Biochemist: What surface does the binder cover on this DUF7344 domain-containing protein from unclassified Halobacteriales?

The target sequence is: MSSSGESADHSTVPEEVVADLLDSRRRCHLLAQLAASDGEALVEDLVAAVGAAEQNCGPSELDESTLGEVREEVFERHVPKLTATGVVEYDSMLDRLQLETPEVASRAAEELTDSGGNEVSQKQ

The starting binder is: NAEEEFIKMVFENFKRFLRNFYKRFMRFLKKMISKAEKSGKGSKKKSKKRFEEFMERFREEFRQRVRYMIEYISEKLKEIREERRRRRAA

Co-folded model of the target and the binder:
Amino acid sequence: MSSSGESADHSTVPEEVVADLLDSRRRCHLLAQLAASDGEALVEDLVAAVGAAEQNCGPSELDESTLGEVREEVFERHVPKLTATGVVEYDSMLDRLQLETPEVASRAAEELTDSGGNEVSQKQ
Amino acid sequence: NAEEEFIKMVFENFKRFLRNFYKRFMRFLKKMISKAEKSGKGSKKKSKKRFEEFMERFREEFRQRVRYMIEYISEKLKEIREERRRRRAA
Repeated sequence: MSSSGESADHSTVPEEVVADLLDSRRRCHLLAQLAASDGEALVEDLVAAVGAAEQNCGPSELDESTLGEVREEVFERHVPKLTATGVVEYDSMLDRLQLETPEVASRAAEELTDSGGNEVSQKQ
Repeated sequence: NAEEEFIKMVFENFKRFLRNFYKRFMRFLKKMISKAEKSGKGSKKKSKKRFEEFMERFREEFRQRVRYMIEYISEKLKEIREERRRRRAA
């Protein structure tokens, strides 16, 4: 039973867990794009946005193979971890992701800026 | 201990999922009942098929979420034990 001083009521994610979640650049892109969409987005839109960000191109320049690969990894590796840790919720009926911990997504965006291979910042 | 605290976090997130899952299920159930009442007699077979499809999708979502939880716990426990082994070997 933890004291009330340090626990936030909306599921503070332990720092060790956050570090693990941010250890994947694609997962950081996913979180950053989800935050940019006001914390809710269809998986199809997120997959396109992540692919575009990784390729530094417009979404229309992505081929179906790239979109498929991104989508597969999102569902095989990222959604499982993000839901188990409470950072994201997945609604399979709407095929929609919802961000539950904006703080983690903010750190994901910072992680991309600090170690991005692309010097052109897309500041918002 | 780290293992116990980690498991508590995962369990609390699963409880939150259950609350939201219940709300979504009841909302969809109400919507399906409303559609059946509006469709009338000519589409009873179609309404029953849609209801069964939604029930299967909710059942599959629940099973999938349980799988995510179990797999994540198993993976993290393995990583914690391996990290302890490396620290002792160093």

Structural biologist: Its two helices lie across the target's helical stretch from Pro80 to Thr85 and the following strand and loop, out to Met93. All structures and binding outcomes here are computed, not measured.

Biochemist: What does isoleucine in place of the binder's Glu71 do?

Structural biologist: Predicted affinity decreases sharply. Neither side chain keeps a steady hold on the target, so direct contacts don't explain it.

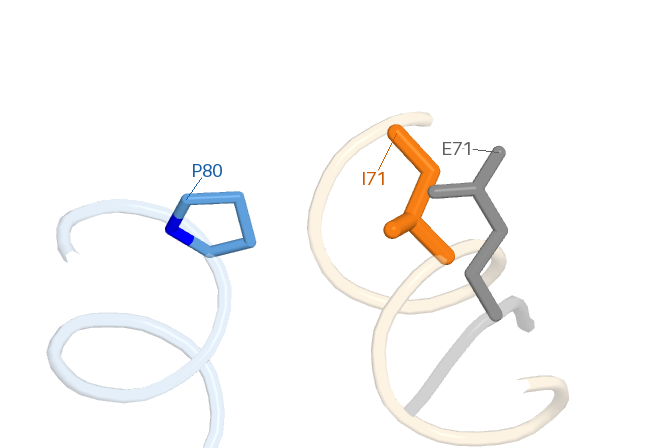
Isoleucine in place of Glu71 near the target's Pro80, with the old side chain gray, the new one orange and target residues blue. Here and below, any dashes link polar atoms that lie close in one sampled model; the text goes by what most predictions agree on, which may be fewer bonds.

Biochemist: And arginine in place of Glu5, with glutamine in place of Asn13?

Structural biologist: Predicted binding is essentially unchanged. Arg5 forms a salt bridge with the target's Glu16, while Gln13 gives up asparagine's hydrogen bonds to the target backbone at Ala84 and Thr85. The effects may cancel, or both may be small.

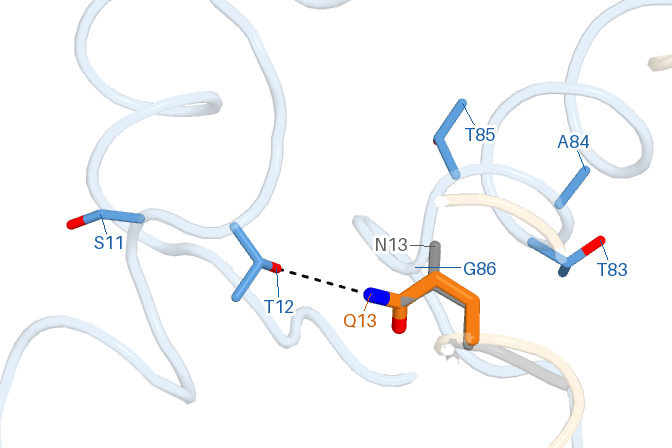
Glutamine in place of Asn13, beside target residues Thr83 to Gly86.

Biochemist: Asparagine in place of Arg65?

Structural biologist: That brings a large predicted loss. On the second helix, Arg65 rests against the target's Thr83 and hydrogen-bonds to its backbone. Asparagine is probably too short to reach, and the binder no longer has a reliable placement.

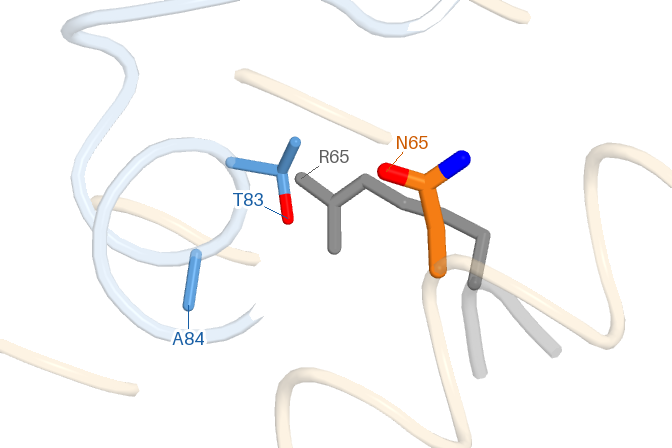
Asparagine in place of Arg65, with the target's Thr83 and Ala84.

Biochemist: What about phenylalanine in place of both Arg16 and Arg65?

Structural biologist: The modelled interface deteriorates badly, leaving the binding position uncertain. Arg16 only grazes the target here, near Glu89 and Glu100. Phenylalanine cannot supply Arg65's hydrogen bond, though either replacement could contribute.

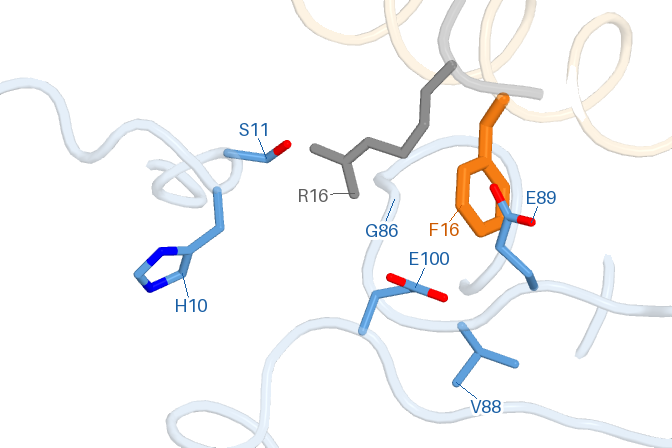
Phenylalanine in place of Arg16, overlaid on the earlier pose near the target's Gly86, Glu89 and Glu100.

Biochemist: Valine in place of Ala2?

Structural biologist: Predicted affinity stays about level. At the binder's tip, valine merely brushes the target's Glu16, where alanine has no steady contact. The starting design remains the running best.

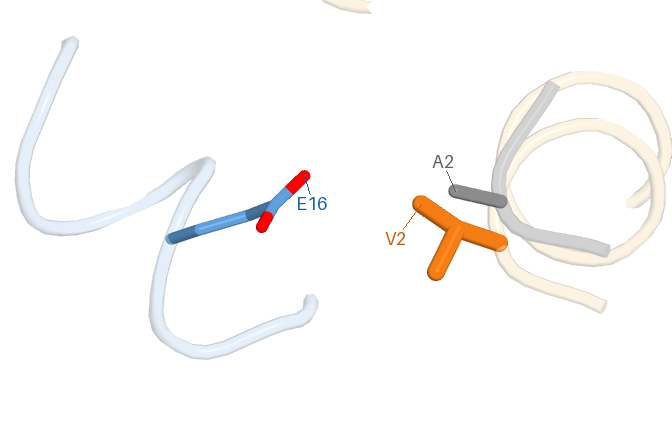
Valine in place of Ala2, near the target's Glu16.

Biochemist: Lysine in place of Arg57?

Structural biologist: It is predicted to impair binding. Arg57 lies against the target's Met93 and hydrogen-bonds to its backbone, whereas lysine hardly reaches it. The charge is the same, so arginine's length and broad tip seem to matter.

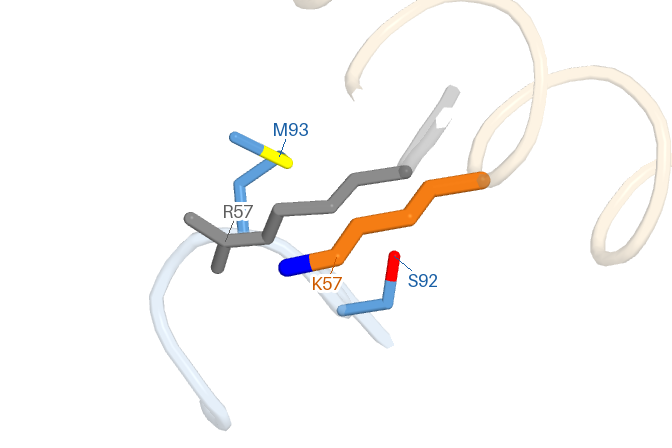
Lysine in place of Arg57, beside the target's Ser92 and Met93.

Biochemist: Isoleucine in place of Phe6, with methionine in place of Phe58?

Structural biologist: Predicted binding is improved, and both carry forward into a new running best. Ile6 lightly touches the target's Val17, where phenylalanine has no steady contact. Met58 nestles against the target's Met93, as Phe58 does. Its flexibility may help, but neither replacement can be credited alone.

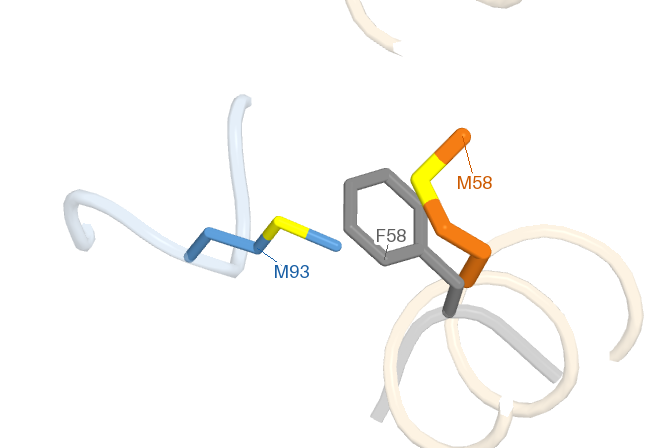
Methionine in place of Phe58, against the target's Met93.

Biochemist: Lysine in place of both Glu61 and Arg65?

Structural biologist: Predicted affinity decreases. Lys65 keeps the backbone bond to the target's Thr83 and adds a salt bridge to its Glu89. Lys61, however, loses glutamate's hydrogen bond to the target's Ser92, and the binder's Asn13 and Arg57 each lose a backbone bond. Those losses may outweigh the new charge pair.

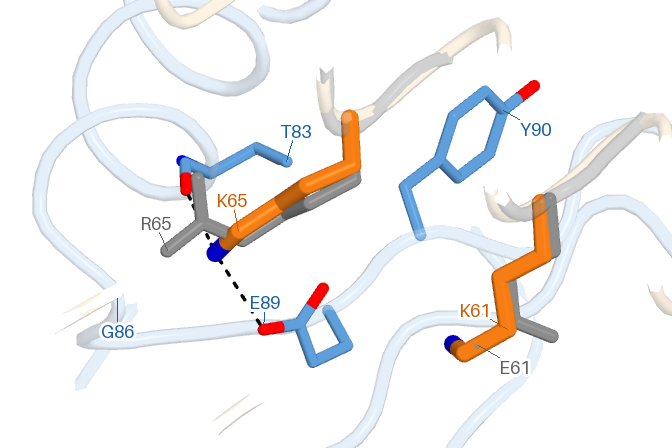
Lysines in place of Glu61 and Arg65, with the old binder overlaid on the new pose near the target's Thr83, Glu89 and Tyr90.

Biochemist: Asparagine in place of Glu61?

Structural biologist: The modelled interface improves, making this variant the running best. Glu61 bonds to the target's Ser92 but sits close to its negatively charged Asp91. Neutral asparagine keeps the bond, presumably relieves the repulsion, and adds contact with the target's Met93.

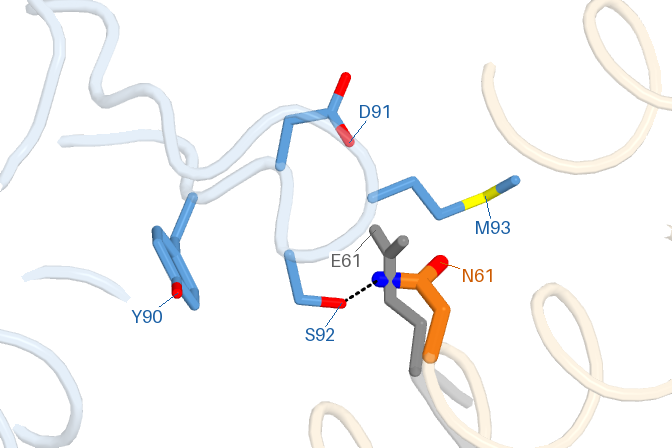
Asparagine in place of Glu61, beside the target's Asp91, Ser92 and Met93.

Biochemist: Methionine in place of Arg24, with alanine in place of Arg65?

Structural biologist: Predicted binding is greatly reduced, with no dependable docked arrangement. Arg24, on the first helix, pairs with the target's Asp91 and leans on its Met93. Methionine has no charge to offer, and alanine probably cannot reach the target's Thr83. Their shares of the loss can't be separated.

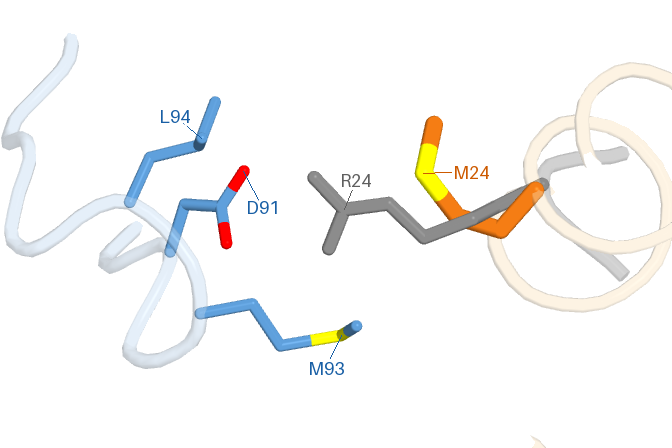
Methionine in place of Arg24, overlaid on the earlier pose near the target's Asp91 and Met93.

Biochemist: Asparagine in place of both Arg57 and Tyr68?

Structural biologist: The predicted loss is large. Tyr68 spreads over the target's Val79, Pro80, Thr83 and Tyr90, while the smaller asparagine retains only Pro80. Asn57 still touches the target's Met93 but lacks the backbone bond, and the binder's Asn61 lets go of the target's Ser92. Both shortened side chains may contribute.

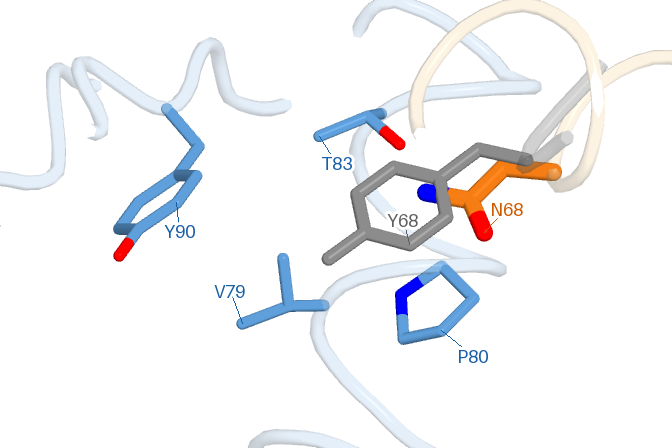
Asparagine in place of Tyr68, with the target's Val79, Pro80, Thr83 and Tyr90.

Biochemist: Isoleucine in place of Phe21?

Structural biologist: Predicted affinity falls steeply, and the binder's placement becomes uncertain. Phe21 has no steady target contact to lose. Its ring might brace the two helices, but that is conjecture.

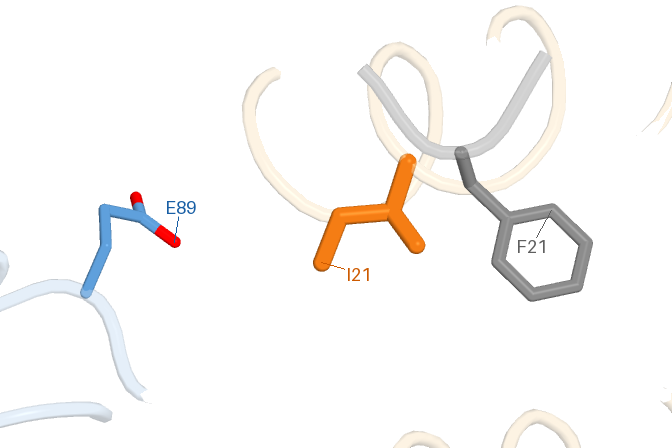
Isoleucine in place of Phe21, overlaid on the earlier pose near the target's Glu89.

Biochemist: Asparagine in place of Arg16?

Structural biologist: Predicted binding is reduced. In the running best, Arg16 bonds to the target backbone at Gly86, pairs with its Glu89 and lies against its Glu100. Asparagine keeps none of this, suggesting the acidic patch suits a long, positive side chain.

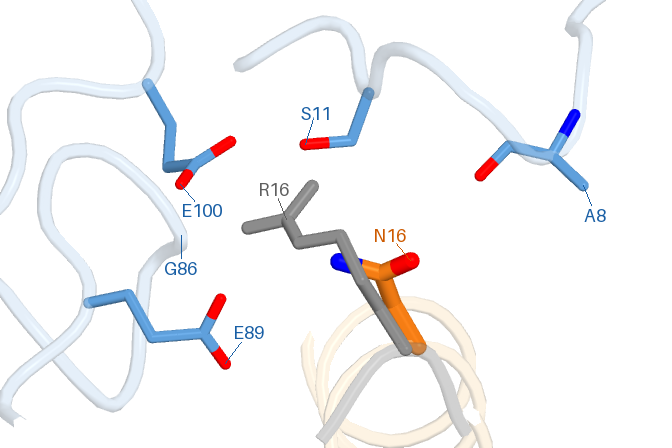
Asparagine in place of Arg16, near the target's Gly86, Glu89 and Glu100.

Biochemist: Serine in place of Asn13, with isoleucine in place of Gln64?

Structural biologist: There is a predicted gain, and both join the running best. Ser13 gives up asparagine's backbone bonds and only skims target residues Thr83 to Gly86. Ile64, like glutamine, just brushes the target's Tyr90 and Ser92. The binder's Arg16 gains a salt bridge to the target's Glu100, which may help, though neither replacement clearly accounts for the gain.

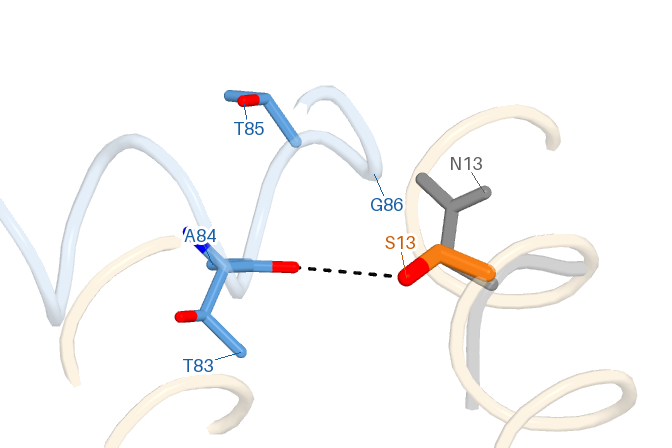
Serine in place of Asn13, beside target residues Thr83 to Gly86.

Biochemist: Glycine in place of Met9, with lysine in place of Tyr72?

Structural biologist: The modelled interface deteriorates severely, and the binder sits differently. Met9 covers the target's Val13, Pro14, Val17 and Thr85, while Tyr72 covers its Lys81, Ala84 and Thr85. Neither new residue holds a steady contact. Losing either broad, largely nonpolar contact could be responsible.

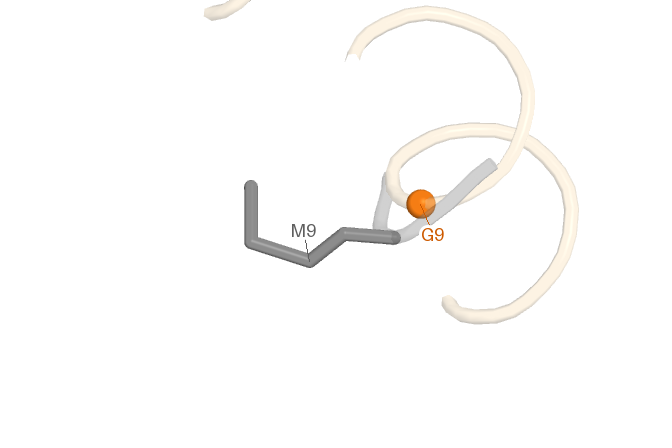
Glycine in place of Met9, with the old binder overlaid on the new pose and no target residue near enough to draw.

Biochemist: Isoleucine in place of Arg24, with leucine in place of Phe54?

Structural biologist: The pair is predicted to impair binding. Ile24 cannot form the salt bridge to the target's Asp91, and both smaller side chains pull back from its Met93. Lost charge pairing, looser packing or both may be the cause.

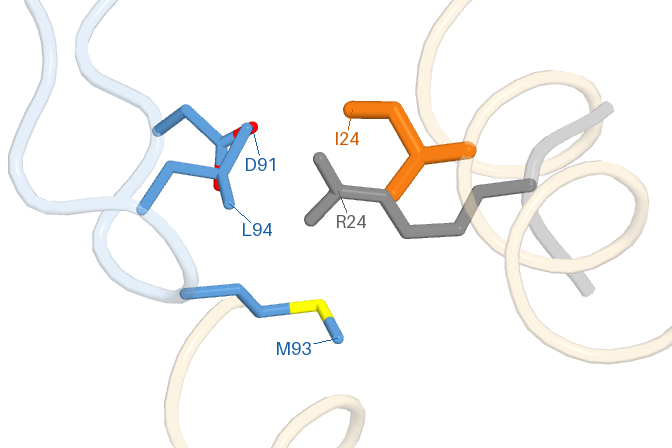
Isoleucine in place of Arg24, near the target's Asp91 and Met93.

Biochemist: Which design comes out best overall?

Structural biologist: The one carrying Ile6, Ser13, Met58, Asn61 and Ile64. Its predicted binding is far better than the starting design's, and its interface is modelled with confidence.

Its sequence is: NAEEEIIKMVFESFKRFLRNFYKRFMRFLKKMISKAEKSGKGSKKKSKKRFEEFMERMRENFRIRVRYMIEYISEKLKEIREERRRRRAA

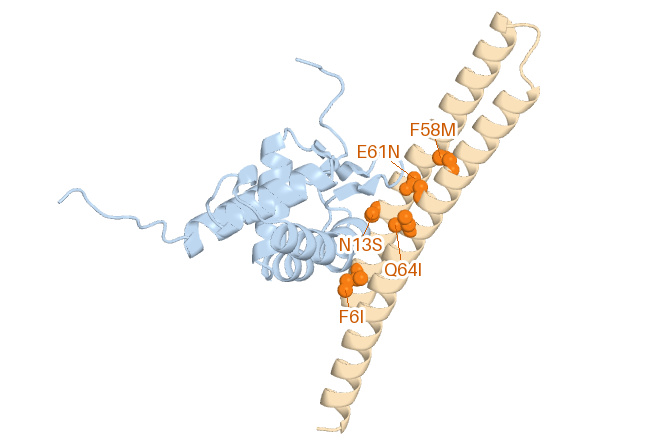
The final complex, with the target pale blue, the binder pale orange and side chains that differ from the start as orange spheres.

Biochemist: So what does this target want from a binder?

Structural biologist: The predictions favor long, positive side chains in specific places: Arg65 and Arg57 bonding to the target backbone at Thr83 and Met93, and Arg16 and Arg24 facing its Glu100 and Asp91. Binder position 61 does best with a neutral side chain that still bonds to the target's Ser92.

They also favor bulky packing, with Met9 on the target's patch around Pro14, Tyr68 and Tyr72 along its helix, and Phe54 and Met58 around its Met93, although that evidence comes from paired replacements. Avoid shortening these side chains or the arginines, and avoid negative charge beside the target's Asp91. The binder's Phe21 and Glu71 are best kept too, since isoleucine at either brings a large predicted loss although neither steadily touches the target.